Minibinder substitutions against a PilZ domain-containing protein

The target was a PilZ domain-containing protein from Planctomycetota.

Target sequence: MALFFRRKAIMISFEKRKYKRIDSNTRLELYFDDTLFKAEVINLSLSGICCKTIARYNYLPDKILNFDLFIPINNETYLIKSHGLIVRETYSAGICFLAIYYNGLINDQSKDILKRYIFA

Starting binder: EDFLEELRDYLSPETLAKVAAIAKRAPLSERERRVLARFLLRVVKKGGEERAEEYLAVLAGLSSEQMKDFLEFVEEVE

Co-folded model of the target and the binder:
């Protein structure tokens, strides 16, 4: 009896597999061909980041970039250093808005840091 | 099948086979296939087939769960 409800709850949870996304203004640094672009996180999840930077589109030729994400948890700042896949870029009034996917690209330690931050 | 139609004008048969393999392996729903096709069309129109292949190499390494999550993220930010 209880197993039927738990299997159905698992199916419902599986269908709701969209990761929690939180608003955040954490520090983000983007690297294109070793050139540093400072960015401001708008929101993030275990899947990826939405951010903004003043970099123009023609300064972002690579769609796979390296990034440093600085995650504050309590009294410590943790560094997530990884690469990510740019999946959307838009420009408005000199601001470049980027969506960056990193799930499956970040290592287990970085994923644990993100989990602690998102679900704190 | 139909989700590849517009891509056929831009991608070689070899690259199209890679896209089809990703869609079949997951497997992707009809909605998820349309999102994938729209995404790849954007990529190829900006950076050509070479850029699309770079993306496909990364996407081929994702698990089925991660691939579906990727497409959900793509659709969300469209």
């Amino acid at each position: 009896m209880a197993l039927f409800f738990r299997r159905k709850a698992i199916m419902i949870s599986f269908e709701k597999r969209k990761y929690k996304r939180i608003d955040s203004n954490t520090r983000l640094e983007l690297y294109f061909d070793d050139t540093l672009f400072k960015a401001e996180v708008i929101n993030l999840s275990l899947s990826g980041i939405c951010c903004k930077t003043i970099a123009r589109y023609n300064y972002l030729p690579d769609k796979i970039l390296n990034f440093d994400l600085f995650i504050p948890i309590n009294n410590e700042t943790y560094l997530i250093k990884s690469h990510g896949l740019i999946v959307r870029e838009t420009y408005s009034a000199g601001i470049c808005f980027l969506a960056i996917y990193y799930n499956g690209l970040i290592n287990d330690q970085s994923k644990d840091i993100l989990k602690r931050y998102i679900f704190a | 099948e139909d989700f590849l139609e517009e891509l056929r004008d831009y991608l070689s048969p070899e690259t199209l086979a890679k896209v089809a393999a990703i869609a079949k392996r997951a497997p992707l729903s009809e909605r998820e296939r349309r999102v994938l096709a729209r995404f790849l069309l954007r990529v190829v129109k900006k950076g050509g087939e070479e850029r699309a292949e770079e993306y496909l190499a990364v996407l081929a390494g994702l698990s089925s769960e991660q691939m579906k999550d990727f497409l959900e993220f793509v659709e969300e930010v469209e």

All structures and changes in binding described here were computed, and none was measured experimentally.

1. The candidate combining Y55F, L62F and F70T was computed to be unfavorable. Phe55 still lay against target Lys63 and Leu85 but, lacking a hydroxyl, lost the hydrogen bond to the backbone of target Ile86. Thr70 reached only target Tyr101, where Phe70 had also covered Leu85 and Val87, and position 62 remained marginal. Either loss could have mattered, and the starting design stayed the parent.

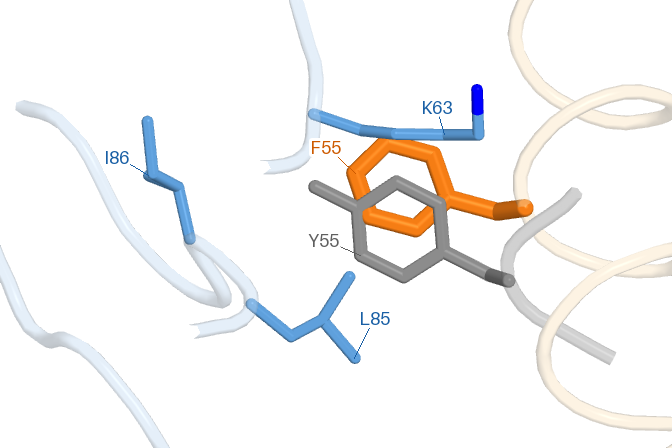
Y55F beside target Lys63, Leu85 and Ile86, with the old side chain gray, the new one orange and target residues blue. Dashes in these pictures mark polar contacts in a single prediction; only those that persist from model to model count as bonds in the text.

2. L59I with E65D had a neutral predicted effect. Ile59 lost a faint touch on target Leu85, and Asp65 grazed target Lys18 instead of Tyr19. Both positions were peripheral, and neither substitution was kept.

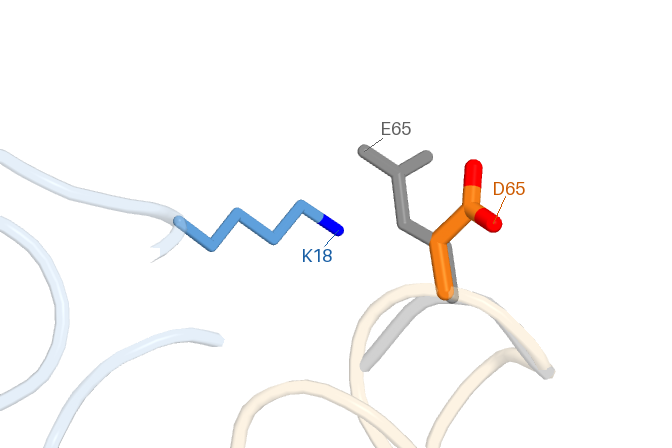
E65D near target Lys18, with the old binder laid onto the new pose.

3. For Y55I with F70N, the predicted effect was strongly negative. The binder could no longer be placed reliably. Both aromatic rings that had flanked target Leu85 were gone, suggesting that this nonpolar patch needed broad cover.

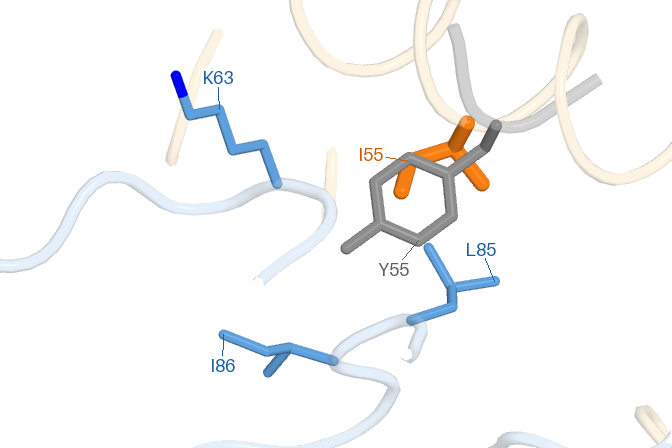
Y55I with target Lys63, Leu85 and Ile86.

4. R51Q and Q66D together were computed to be favorable. Gln51 stayed against target Lys63 and added a hydrogen bond to the backbone of target Pro61. Asp66 kept the backbone hydrogen bond to target Tyr101 and settled against Gly104. Removing a positive charge beside a lysine may have helped, though neither substitution was tested alone. This candidate became the parent.

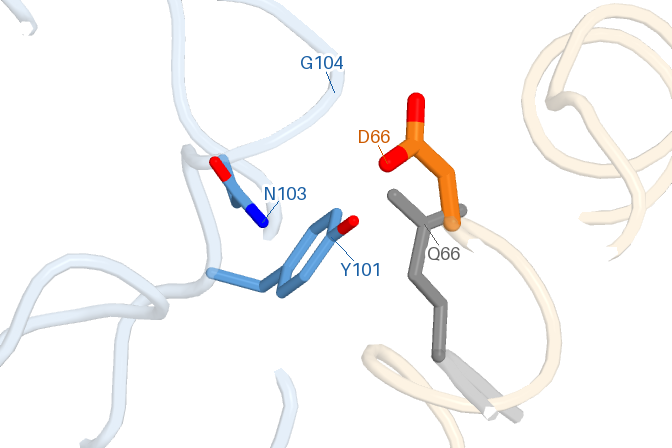
Q66D with target Tyr101, Asn103 and Gly104.

5. K46P, E54K and E75T left predicted binding essentially unchanged and were dropped. Pro46 gave up a salt bridge to target Glu89, Lys54 paired with target Asp62 where Glu54 had paired with Lys63, and Thr75 lost a slight touch on target Phe14. These charge pairs appeared dispensable or exchangeable.

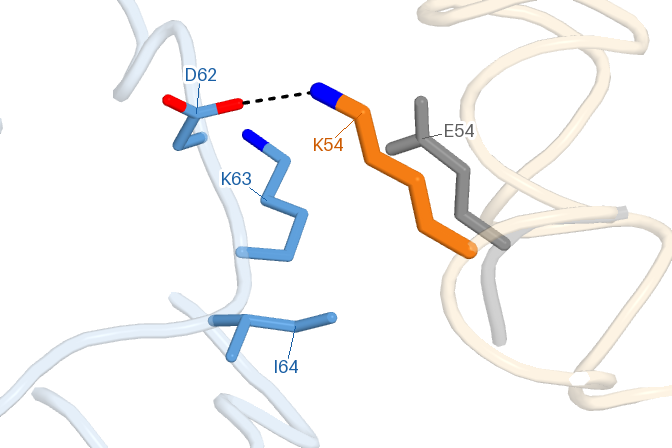
E54K with target Asp62, Lys63 and Ile64.

6. The predicted effect of D9P with K46R was neutral. Position 9 lay outside the interface, while Arg46 preserved the salt bridge to target Glu89 and added some packing there. The parent was retained.

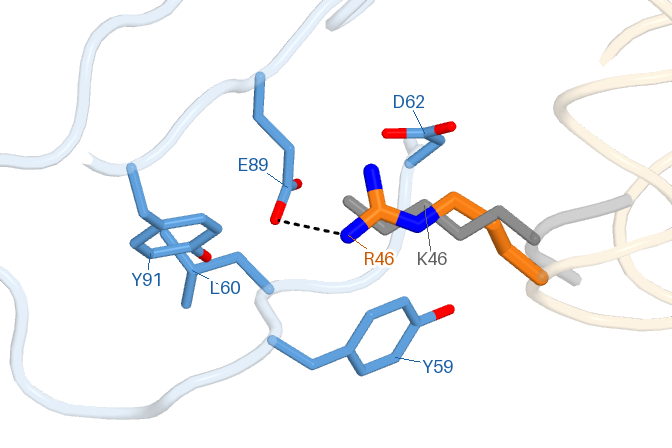
K46R with target Tyr59, Leu60, Asp62, Glu89 and Tyr91.

7. Combining R42K, K46R and V77N had a positive predicted effect. Arg42 had sat near the like-charged target Arg88, whereas Lys42 hydrogen-bonded to the backbone of target Val87. Arg46 left target Glu89 to rest on Tyr59, despite nearby Lys63, and binder Gln51 gained a hydrogen bond to that tyrosine. Asn77 touched target Arg88 as well as Ala99. K46R had brought no gain in candidate 6, so it probably did not act alone. All three substitutions were carried forward in the new parent.

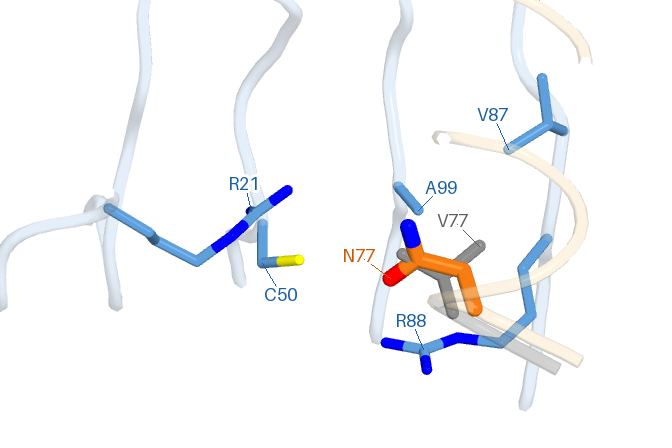
V77N with target Arg21, Cys50, Val87, Arg88 and Ala99.

8. R46K, V58I and E72I were computed to be unfavorable. Ile58 extended beyond target Leu85 to Ile64 and Leu105, and Ile72 rested on target Lys16. However, Lys46 left target Tyr59, and the bonds from binder Gln51 to that tyrosine and from binder Glu76 to target Arg21 disappeared. The added packing apparently did not compensate, so the parent stood.

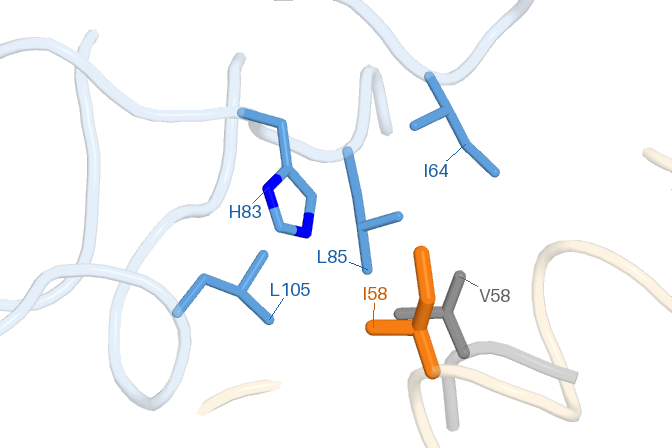
V58I with target Ile64, His83, Leu85 and Leu105.

9. V58S, E72A and F73L had a large negative predicted effect, and the modelled complex became uncertain. Val58 had touched target Leu85, and Glu72 had been marginal. Phe73 had nestled among target Ser47, Gly48, Val87, Ala99, Ile100 and Tyr101, making the loss of its flat ring the likeliest cause.

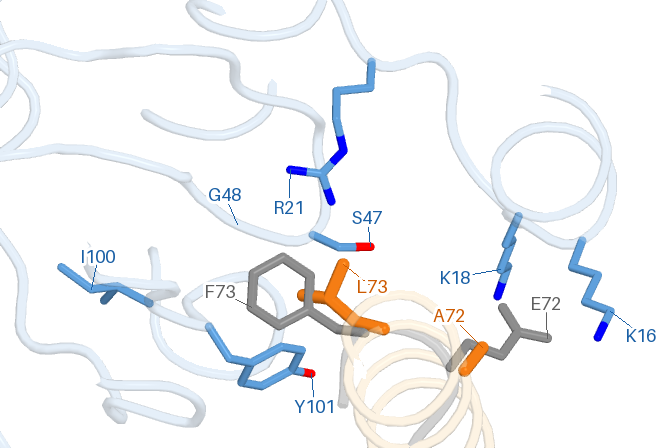
F73L and E72A, laid onto the earlier design's pose, with target Lys16, Lys18, Arg21, Ser47, Gly48 and Tyr101.

10. The pair K42I and R46V was computed to be unfavorable. Ile42 could not replace lysine's hydrogen bond to the backbone of target Val87. Val46 fell short of target Tyr59, which also lost its bond to binder Gln51. Short, branched side chains seemed ill suited to these long reaches.

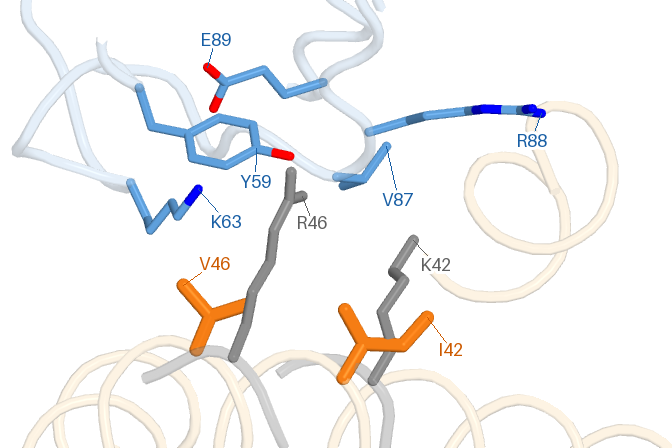
R46V and K42I with target Tyr59, Lys63, Val87, Arg88 and Glu89.

11. With F39K and N77Y, the predicted effect was negative. Lys39 stayed on target Val87, bonded to its backbone and formed a salt bridge with target Asp62, while Tyr77 added contact with target Cys50. Yet binder Lys42, Gln51 and Glu76 lost their bonds to target Val87, Tyr59 and Arg21, respectively. The new interactions may simply have displaced better ones.

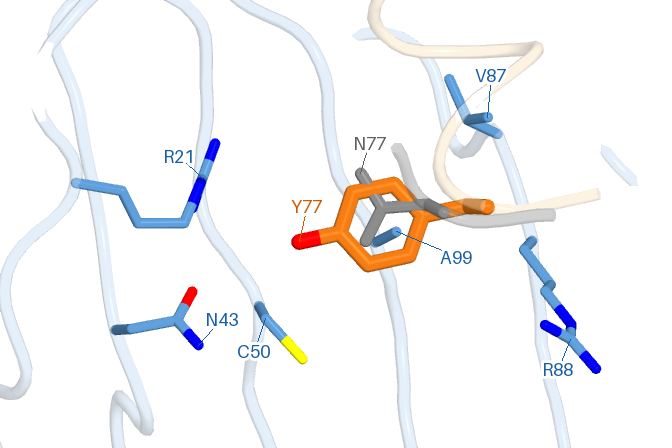
N77Y with target Arg21, Cys50, Val87, Arg88 and Ala99.

12. K42Q, F73Q and E76S were computed to be highly unfavorable, leaving no dependable binding arrangement. The candidate put a polar amide in place of the central Phe73 ring and removed the side chains that had bonded to target Val87 and Arg21. The individual costs could not be separated.

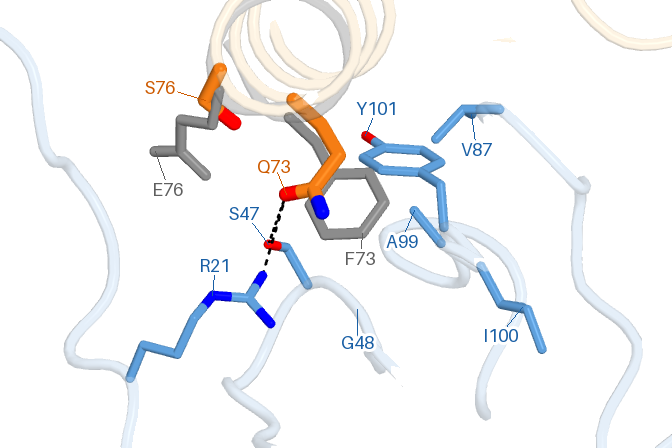
F73Q and E76S with target Arg21, Ser47, Gly48, Val87, Ala99 and Tyr101.

13. For Q51L, E54T and N77S, the predicted effect was sharply negative. Leu51 lay against target Asp62 and Lys63 but could not hydrogen-bond to Tyr59. Ser77 lost target Ala99 while gaining a backbone bond to Arg88, and position 54 still only skimmed target Ile64. These modest changes did not fully explain so large a drop.

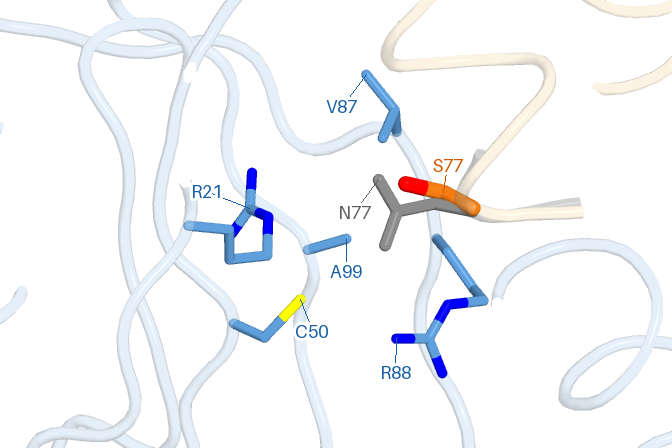
N77S with target Arg21, Cys50, Val87, Arg88 and Ala99.

14. D69N with F73P was computed to be very unfavorable, and the binder's position became unreliable. Asp69 had rested on target Tyr19 and hydrogen-bonded to Ser47 and Asn103. Asparagine removed its charge, but proline was probably more disruptive, since it eliminated the Phe73 ring and tends to break helices.

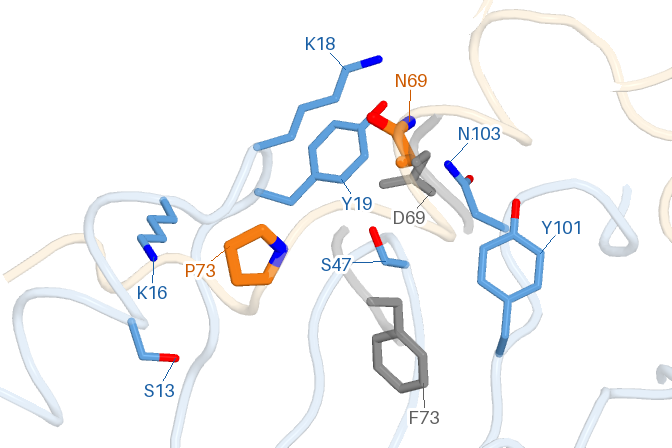
F73P and D69N, laid onto the earlier design's pose, with target Lys18, Tyr19, Ser47, Tyr101 and Asn103.

15. E5D and L62M had a negative predicted effect. Position 5 stayed away from the target. Leu62, in a binder loop, had sat against target Gly104, whereas Met62 only brushed target Leu85 and Tyr101. Binder Asp69 also shifted from target Tyr19 and Ser47 toward Lys18 and Tyr101, so the loop may have influenced how the following helix sat.

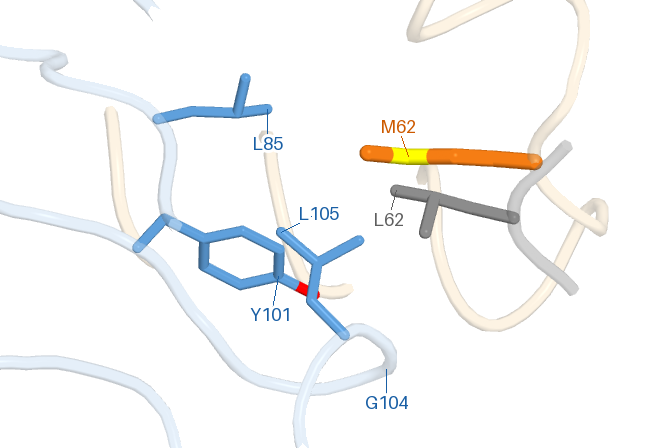
L62M with target Leu85, Tyr101, Gly104 and Leu105.

16. V58A with D66N made little computed difference and was not adopted. Ala58 still touched target Leu85. Asn66 lost contact with target Gly104 but kept the bond to Tyr101, which used the binder's backbone and so needed no particular side chain.

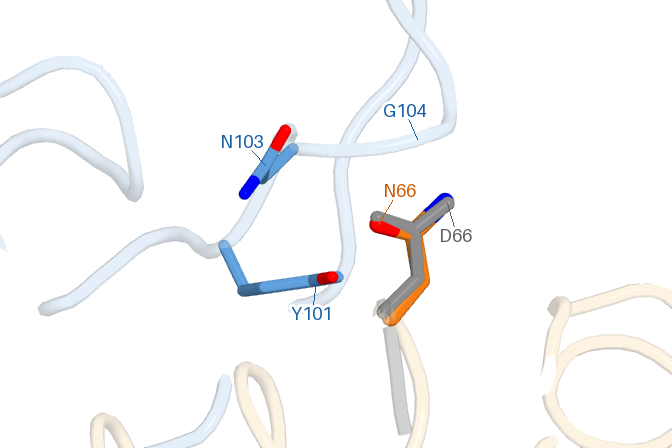
D66N with target Tyr101, Asn103 and Gly104.

17. The candidate carrying R46A and V74I was computed to be unfavorable. Ile74 touched target Val87 just as valine had. Ala46 no longer reached the target, and binder Gln51 again lost target Tyr59, suggesting that Arg46 supported that hydrogen bond in this parent.

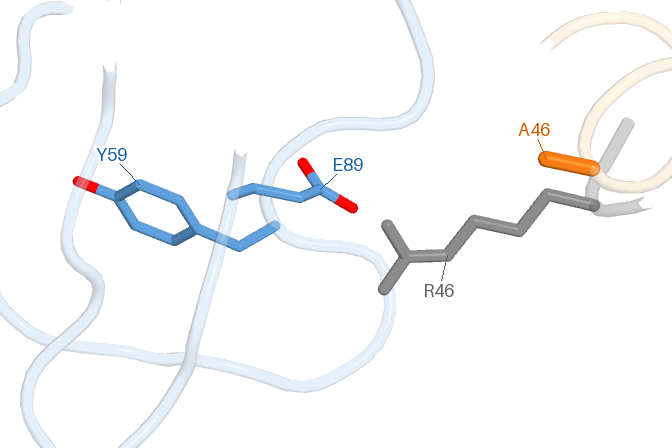
R46A with target Tyr59 and Glu89.

18. Reverting two positions through Q51R and N77V had a negative predicted effect. Arg51 turned to target Asp62, giving up Tyr59 and Lys63. Val77 kept target Ala99 and made a backbone bond to Arg88 but no longer packed against it. This was consistent with a preference for an amide at one or both positions.

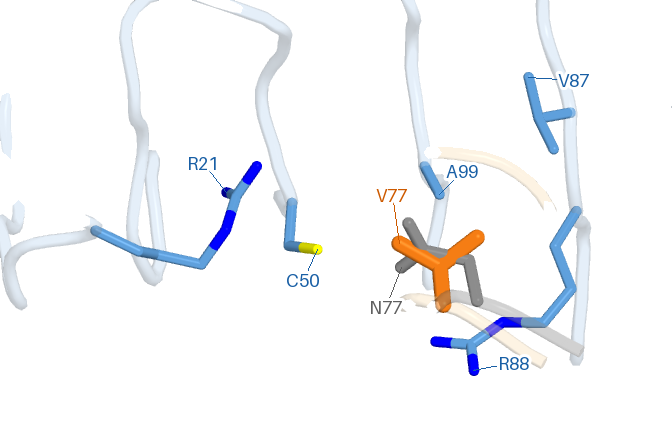
N77V with target Arg21, Cys50, Val87, Arg88 and Ala99.

19. E65Y, F70M and N77L were computed to be unfavorable. Tyr65 merely grazed target Lys18, and Leu77 retained target Arg88 and Ala99. Met70 kept target Val87 and Tyr101 but lost Leu85, while the hydrogen bonds of binder Lys42 and Gln51 vanished. A flexible chain may have filled this patch less well than a ring.

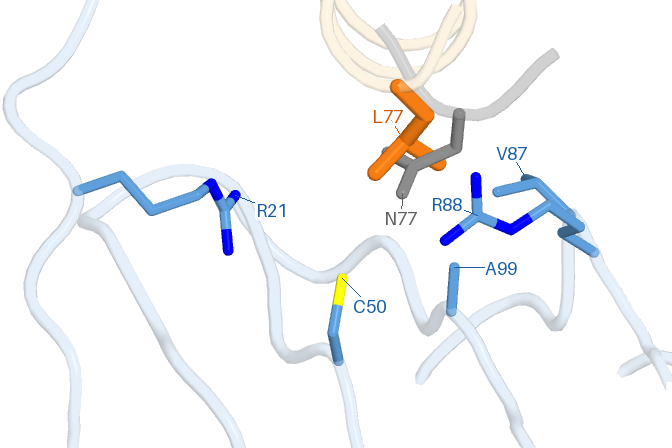
N77L with target Arg21, Cys50, Val87, Arg88 and Ala99.

Candidate 7 was the best design overall, carrying R42K, K46R, R51Q, Q66D and V77N. Its predicted binding was far better than that of the starting design, and its interface was modelled with confidence.

Final binder: EDFLEELRDYLSPETLAKVAAIAKRAPLSERERRVLARFLLKVVKRGGEEQAEEYLAVLAGLSSEDMKDFLEFVEENE

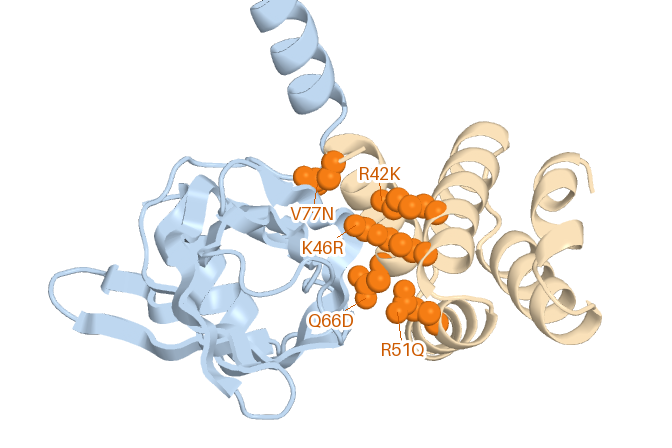
The final complex, with the target pale blue, the binder pale orange and side chains that differ from the start as orange spheres.

The predictions favored an aromatic core on the target's strands: binder Phe73 between target Gly48, Val87, Ala99 and Tyr101, Phe70 across target Leu85, Val87 and Tyr101, and Tyr55 on target Leu85 with its hydroxyl available to the Ile86 backbone. Binder Phe39, Val74 and Leu62 added nonpolar contact around it.

At the rim, the predictions favored polar side chains with suitable reach: binder Lys42 for the backbone of target Val87, Arg46 and Gln51 for target Tyr59, Asp69 for target Ser47 and Asn103, Glu76 for target Arg21, and Asn77 beside target Arg88 and Ala99. Binder positions 58 and 66 tolerated alanine and asparagine, respectively.

The changes to avoid, by these predictions, were replacing the core rings, disturbing the contacts with target Tyr59, and adding bulk at the expense of existing polar bonds. Because substitutions were always tested in combination, these preferences for individual positions remained inferences.